# Nanobody variants against a bacterial microcompartment protein homohexamer

Target, the bacterial microcompartment protein: MGDALGLIETQGLVACIEAADAMCKAANVELIGYENVGSGLVTAMVKGDVGAVKAAVESGLEAAQRVGTVVTSLVIARPHNDIQKIVAQYKVTE

Starting nanobody, numbered sequentially rather than by antibody convention: QVQLVESGGGLVQAGGSLRLSCAASGSTSGILEMGWYRQAPGKQRELVAAIVPGVGTAYADSVKGRFTLSRDNAKNTVYLQMNSLKPEDTAVYYCNVLQAKKYWGQGTQVTVSS

Backbone model:
């Protein structure tokens, strides 16, 4: 386990696509994909080195906020045991 | 690597219709997103419509109800049906495919006269 994880959750897919585009342009990160979490919420997820992921999420947040609503943004430097905490966090907010 | 071929642009009167197509070829497995962006002179490129497999289809507010994006999975082709066209829809329309990176077509001009 080495790759940091970055997430941006938006209201609707349009803002999420804008977030993902900006994240990938801003830093050397890999888009893992999109997840539809229900109730109109969509999450974009990236991985990479922690510095790259932090820069990507910062840029993605700004881009998504220009076109829509960001519900959550999160960077996890070592997601080994934190994946369940993220899933539980999203389950509570649904 | 993915190669994109766009077609279907042109000149049309306001209220008219056009159908854009974009065929993807090459290494097309693992596509995360396919769609269309557009750029008018002096403006930033903006999302028009995109399909994200397993998640849904997104449309810009300015085109909802007028444009329909569809995909032919067997041909790796997306179609943008543009109805009720307005002069403000005039732009170069770019096909876009996302895998590990974004791939772009060369663009096709759509001009809507009043």
């Amino acid at each position: 386990m080495g790759d940091a994880l970055g997430l941006i959750e938006t209201q609707g897919l349009v803002a999420c696509i804008e977030a993902a585009d900006a994240m990938c342009k801003a830093a050397n990160v890999e888009l893992i994909g999109y997840e539809n979490v229900g109730s109109g919420l969509v999450t974009a997820m990236v991985k990479g080195d922690v510095g790259a992921v932090k820069a990507a999420v910062e840029s993605g947040l700004e881009a998504a906020q220009r076109v829509g609503t960001v519900v959550t943004s999160l960077v996890i430097a070592r997601p080994h045991n934190d994946i369940q905490k993220i899933v539980a966090q999203y389950k509570v907010t649904e | 690597q993915v190669q994109l071929v766009e077609s279907g642009g042109g000149l049309v009167q306001a209220g008219g219709s056009l159908r854009l197509s974009c065929a993807a070829s090459g290494s097309t497995s693992g596509i995360l997103e396919m769609g269309w962006y557009r750029q008018a002179p002096g403006k930033q490129r903006e999302l028009v419509a995109a399909i994200v497999p397993g998640v849904g289809t997104a449309y810009a507010d300015s085109v909802k109800g007028r444009f329909t994006l569809s995909r032919d999975n067997a041909k790796n082709t997306v179609y943008l049906q543009m109805n009720s066209l307005k002069p403000e829809d005039t732009a170069v329309y770019y096909c876009n495919v996302l895998q590990a990176k974004k791939y772009w077509g060369q663009g096709t001009q759509v001009t809507v006269s009043s």

All structures and outcomes here were predicted by computation, and none was measured experimentally.

## L32V and E33D

The first variant shortened the binder's L32 and E33 in CDR1, whose contacts were unknown because the starting design had no reliable pose. The pair was predicted to make binding worse and was dropped. The variant had no reliable pose either, so contacts offered no explanation.

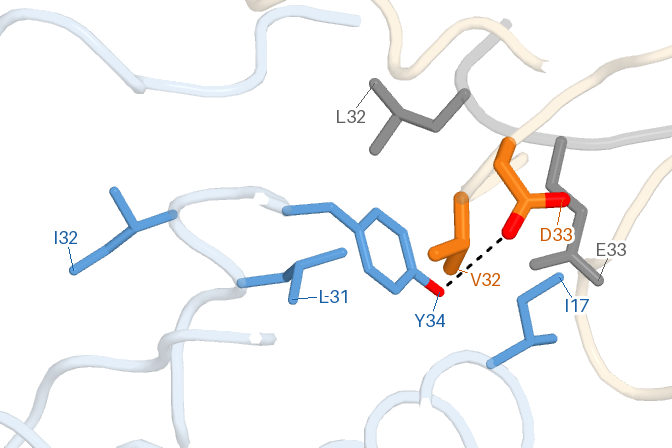
L32V and E33D near target I17, L31, I32 and Y34, with old side chains gray, new ones orange and target residues blue. Only one of the repeated predictions is pictured each time, with dashes for its possible hydrogen bonds; only those that persist from model to model count as bonds in the text.

## L98A

This change trimmed the binder's L98 in CDR3, whose contacts were likewise unknown. Predicted affinity rose far above the start, and the variant became the working design, the base for further changes. A pose emerged in which A98 only grazed target L31, suggesting that leucine had obstructed docking or an appropriate loop shape.

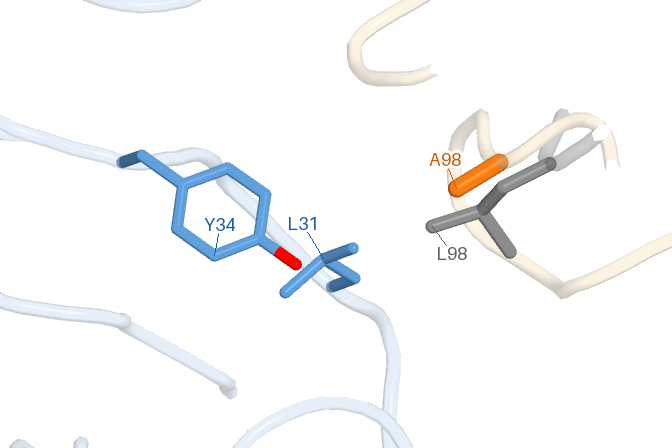
L98A with target L31 and Y34.

## V52M and K101F

The binder's V52 in CDR2 lay against target L13, I17 and Y34, while its K101 in CDR3 hydrogen-bonded to target N28 and the V29 backbone. Calculations indicated that these changes strongly disfavored complex formation. No dependable pose remained. Methionine may have crowded the hydrophobic patch, and phenylalanine cannot make lysine's hydrogen bonds, but neither change was isolated.

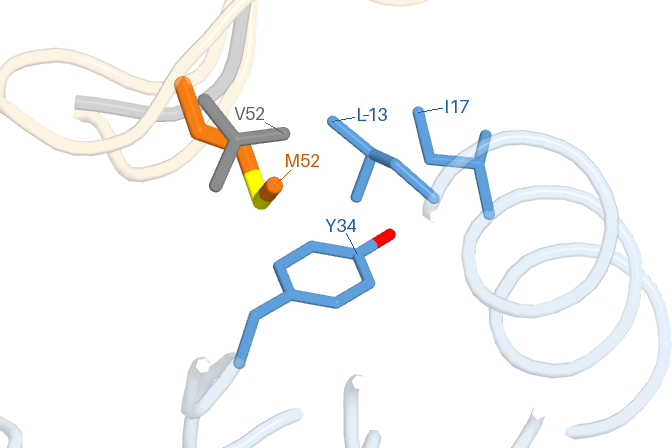
V52M, laid onto the earlier pose, with target L13, I17 and Y34.

## V52T and Y59M

This variant changed the binder's V52 again, along with CDR2 neighbor Y59, which brushed target V14. It was predicted to grip much less firmly than the working design. The pose again became uncertain. Threonine's hydroxyl may suit the hydrophobic patch poorly, although Y59M could also have contributed.

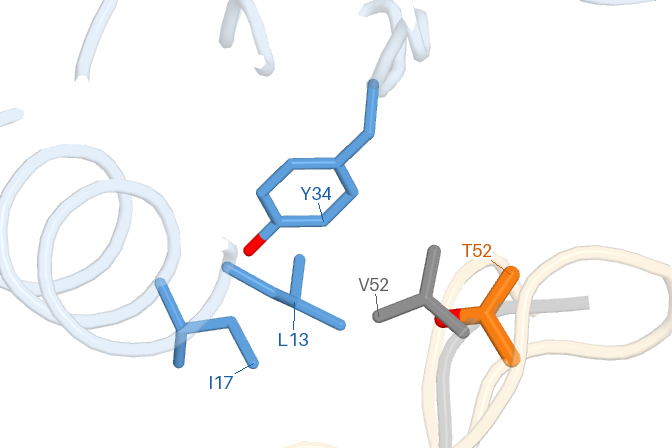
V52T, laid onto the earlier pose, with target L13, I17 and Y34.

## K102L

The binder's K102 in CDR3 rested on D21 of the target helix and formed a salt bridge with it. All told, K102L was predicted to bind far more weakly. Leucine touched target D21 and C24, but the salt bridge vanished, as did a backbone hydrogen bond from binder L47 to target E18. The added packing apparently did not compensate.

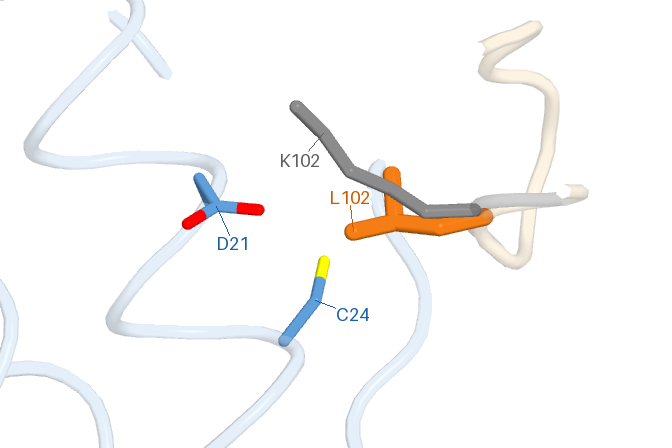
K102L with target D21 and C24.

## A100I and K101P

In CDR3, the binder's A100 touched target E30 and made a backbone-to-backbone hydrogen bond with target L31, beside the hydrogen-bonding K101. The changes made predicted binding much worse. No pose could be trusted. Proline removes lysine's amine and restricts the backbone, which, with a branched neighbor, may have distorted the loop at the target's strand.

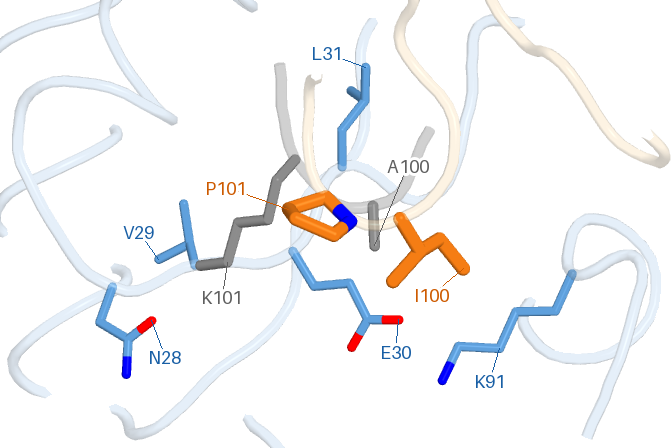
A100I and K101P with target N28, V29, E30, L31 and K91.

## E33Q and K102F

The binder's E33 hydrogen-bonded to target Y34, and its K102 paired with target D21. The variant's computed affinity rose above the working design, and both changes were kept. Q33 retained the hydrogen bond and added packing on target I17, while F102 covered target A20, D21 and C24.

The salt bridge was lost, along with binder L47's bond to target E18 and binder Y37's contact with target D21. The ring may have covered the helix better than leucine had, or removing E33's charge may have helped near an acidic target surface. The credit could not be divided.

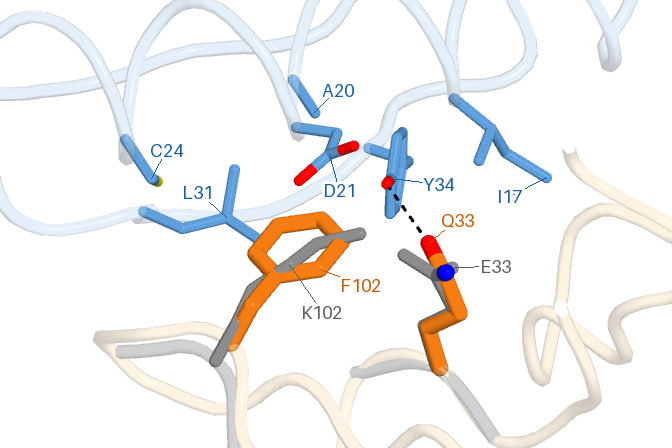
K102F and E33Q with target I17, A20, D21, C24, L31 and Y34.

## L32F and A58S

The binder's L32 sat on target L31 and G33, and its A58 in CDR2 on target L13 and V14. In the calculations, the pair strongly disfavored the complex. F32 additionally reached target I32 and Y34, but S58 lost V14. Despite some gains elsewhere, binder V52, K101 and F102 lost contact with target I17, N28 and C24, respectively. Either the bulky ring or the polar serine may have disturbed the fit.

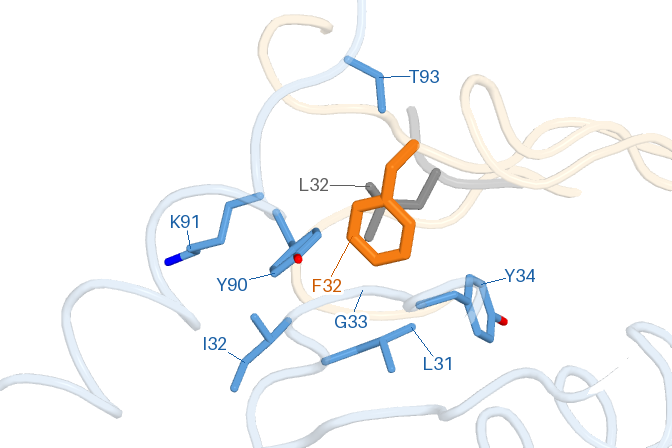
L32F with target L31, I32, G33, Y34, Y90, K91 and T93.

## A100R

The binder's A100 lay against target E30 and bonded to the target L31 backbone. A100R yielded a firmer predicted grip and joined the working design. Arginine preserved both interactions and added a salt bridge to E30, the likely source of the gain.

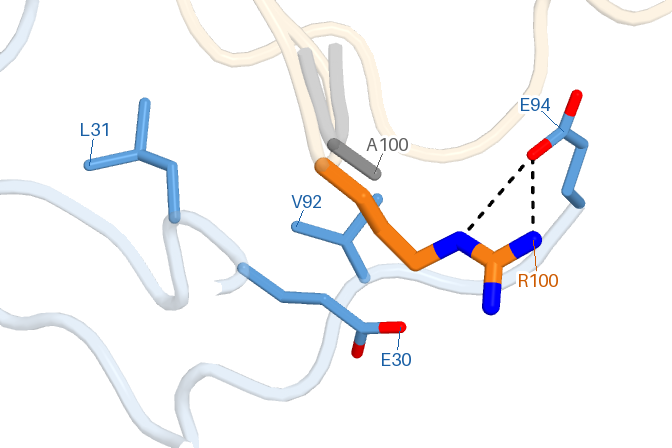
A100R with target E30, L31, V92 and E94.

## G56V

The binder's G56 in CDR2 made only marginal contact with target L13. Overall, G56V was expected to bind much more weakly. Valine settled against L13, but binder V52 lost target I17, and binder V55 lost target L13 and Y34. The loop probably depended on glycine's small size or backbone freedom.

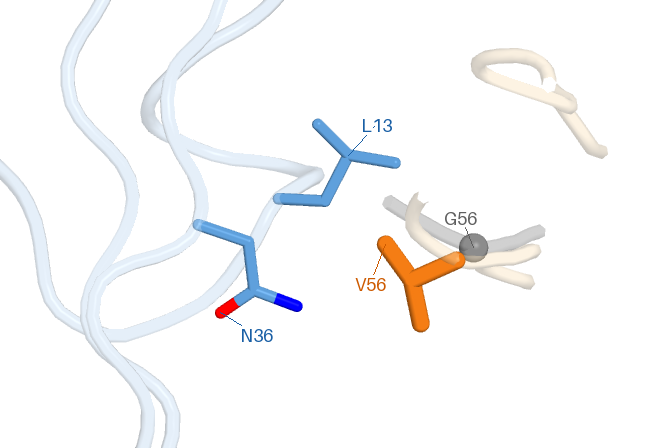
G56V with target L13 and N36.

## R100I and Y103W

The binder's R100 held the salt bridge to target E30, while its Y103 in CDR3 had no persistent target contact. Together, the changes made modelled binding far worse. I100 kept the packing and backbone bond but lost the salt bridge, a probable cost. W103 also stayed off the target, though an indirect effect remained possible.

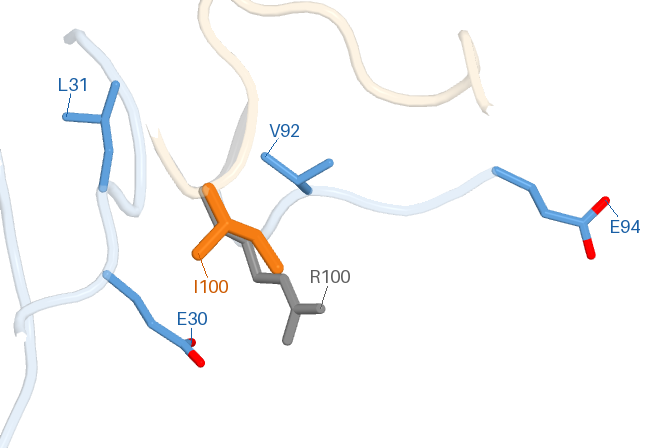
R100I with target E30, L31, V92 and E94.

## L32A

In the working design, the binder's L32 touched target L31, G33 and V92. The variant's predicted affinity stayed about level, and leucine was retained. Alanine exchanged those contacts for one with target Y34, suggesting that leucine's particular packing was dispensable.

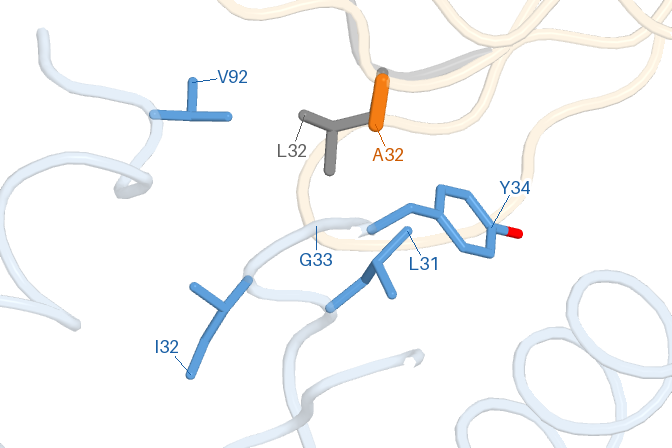
L32A with target L31, I32, G33, Y34 and V92.

## S27N

The binder's S27 in CDR1 grazed target E94. Calculations indicated that S27N was roughly neutral toward complex formation, and it was not adopted. Asparagine made no lasting contact, consistent with a peripheral position.

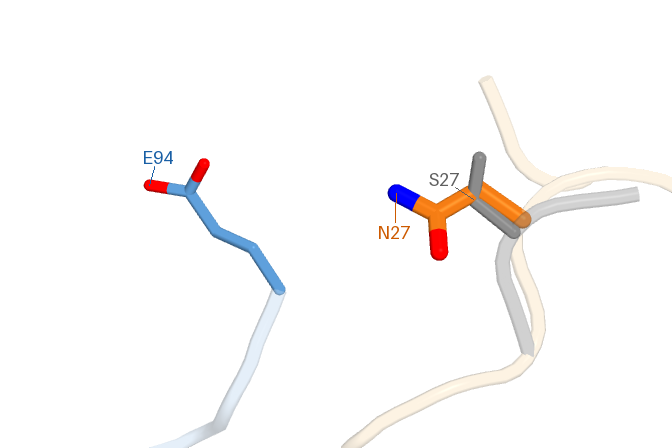
S27N with target E94.

## G56S and F102D

The binder's G56 skimmed target L13, and its F102 covered target A20, D21 and C24. The changes yielded a much looser predicted grip. The model no longer settled on a pose. Aspartate may have been repelled by D21 while forfeiting the ring's packing, and serine may have strained CDR2.

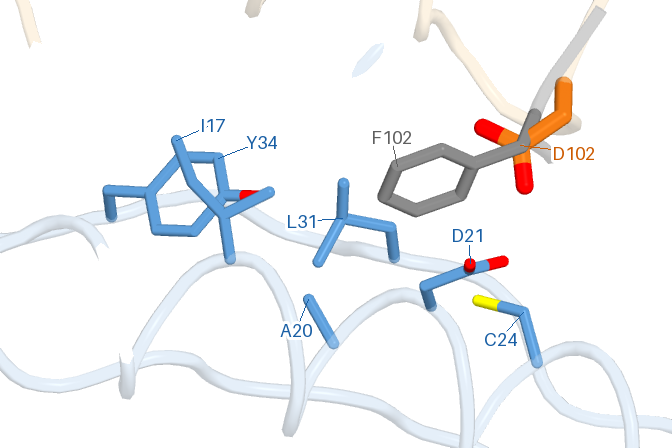
F102D, laid onto the earlier pose, with target I17, A20, D21, C24, L31 and Y34.

## R100E

This change reversed the charge of the binder's R100, the partner of target E30. On balance, the variant was predicted to bind far more weakly. The pose shifted, E100 only brushed target E30 and L31, and binder K101 lost its bond to the target V29 backbone. Repulsion from E30 was the likely cause, matching the earlier benefit of arginine.

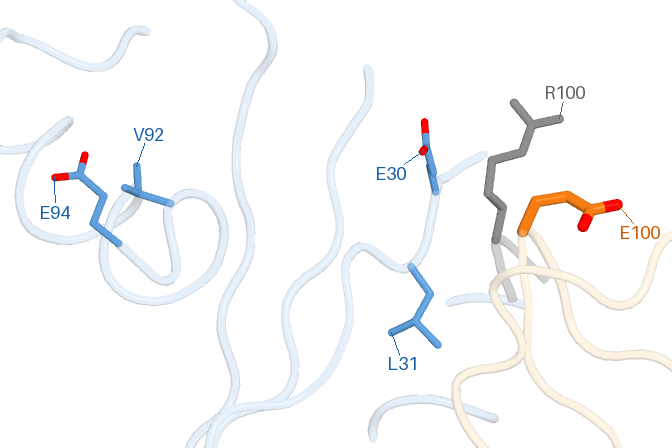
R100E with target E30, L31, V92 and E94.

## Q33L and Q99M

The binder's Q33 touched target I17 and hydrogen-bonded to target Y34, while its Q99 in CDR3 grazed target L31. The pair made predicted binding much worse. L33 lay against I17 and Y34 without the hydrogen bond, and M99 remained marginal. Binder R45 gained a salt bridge to target D21, and binder L47 reached target V14. The lost hydrogen bond may have outweighed these gains, but Q99M was not tested separately.

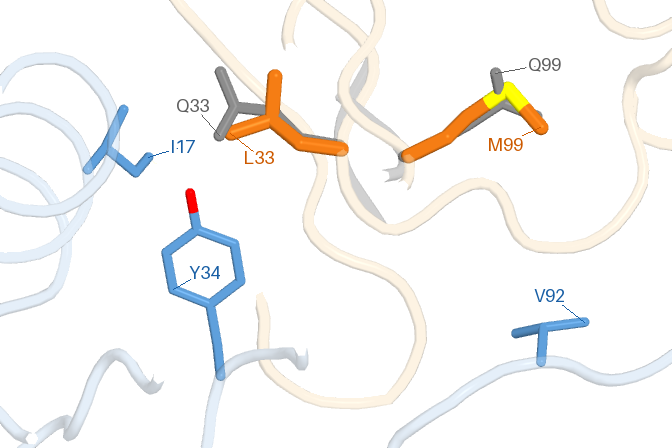
Q33L and Q99M with target I17, Y34 and V92.

## L32I and F102H

The binder's L32 lay on target L31, G33 and V92, and its F102 on the target helix. Computed affinity sank far below the working design. Binder I32 contacted target L31 through Y34, but H102 kept only target C24, and binder Q33 lost target I17. Poorer coverage by the smaller, more polar ring was a plausible cause, though isoleucine may have shared the blame.

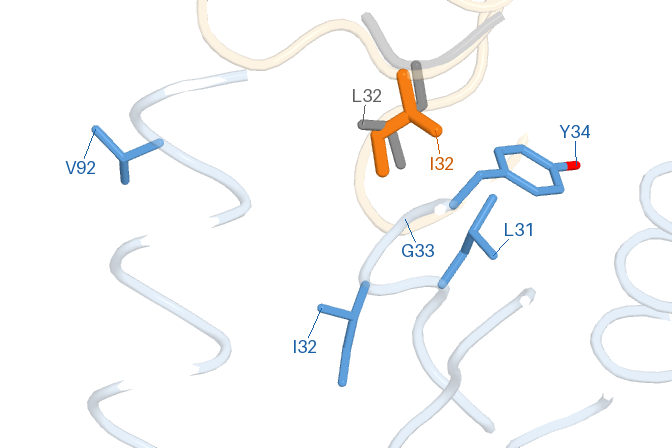
L32I with target L31, I32, G33, Y34 and V92.

## K101I and F102Y

The binder's K101 bonded to the target V29 backbone, next to F102 on the helix. Calculations indicated that the changes disfavored the complex. I101 made no stable contact. Y102 hydrogen-bonded to the target D21 backbone and retained D21 and C24, but lost target A20, while binder Q33 lost target I17. The new bond apparently did not repay these losses.

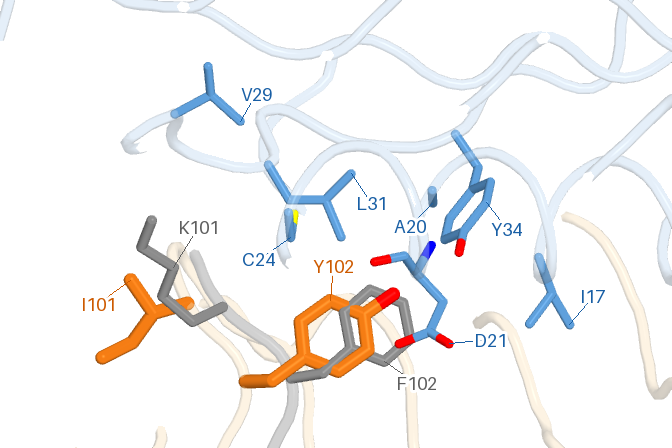
F102Y and K101I with target I17, A20, D21, C24, V29, L31 and Y34.

## G30I and V55Y

The binder's G30 in CDR1 brushed target V92 and T93, and its V55 in CDR2 nestled among target L13, Y34, N36 and V42. The resulting binder was predicted to grip less firmly. I30 stayed marginal, near target K91 and V92. Y55 bonded to the target Y34 backbone and lay along Y34, E35 and N36, and binder F102 gained target L31. However, Y55 lacked valine's hydrophobic contacts with L13 and V42, which may have mattered more.

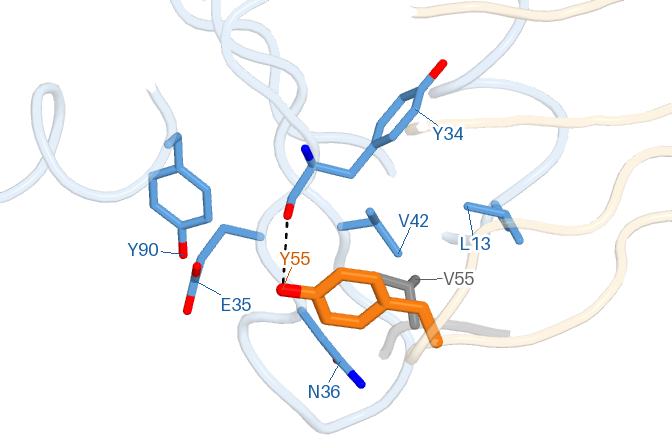
V55Y with target L13, Y34, E35, N36, V42 and Y90.

## The final design and the target's preferences

The best design carried E33Q, L98A, A100R and K102F. It had a confidently modelled interface and was predicted to bind far better than the start.

Final sequence: QVQLVESGGGLVQAGGSLRLSCAASGSTSGILQMGWYRQAPGKQRELVAAIVPGVGTAYADSVKGRFTLSRDNAKNTVYLQMNSLKPEDTAVYYCNVAQRKFYWGQGTQVTVSS

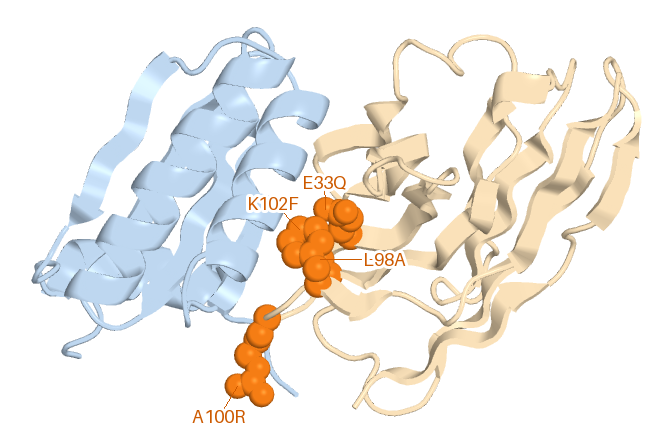
The final complex, with the target pale blue, the binder pale orange and side chains that differ from the start as orange spheres.

The predictions favored compact hydrophobic side chains at binder V52, V55 and A58 against the target patch around L13, V14, I17, Y34 and V42, with glycine at binder position 56. Binder Q33 suited the I17 and Y34 surface by combining packing with a hydrogen bond. Framework residues L47 and W104 added contacts with target I17 and D21.

In CDR3, the predictions favored alanine at 98, arginine at 100 facing target E30 with its backbone bonded to target L31, lysine at 101 reaching the target V29 backbone, and phenylalanine at 102 over target A20, D21 and C24. The preferences at 33, 52, 55, 58, 101 and 102 rested largely on paired changes and were less certain. Binder positions 27 and 32 tolerated asparagine and alanine, respectively.

The predictions argued against acidic residues facing target E30 or D21, bulk at binder positions 56 and 98, and new contacts bought at the expense of established packing or hydrogen bonds.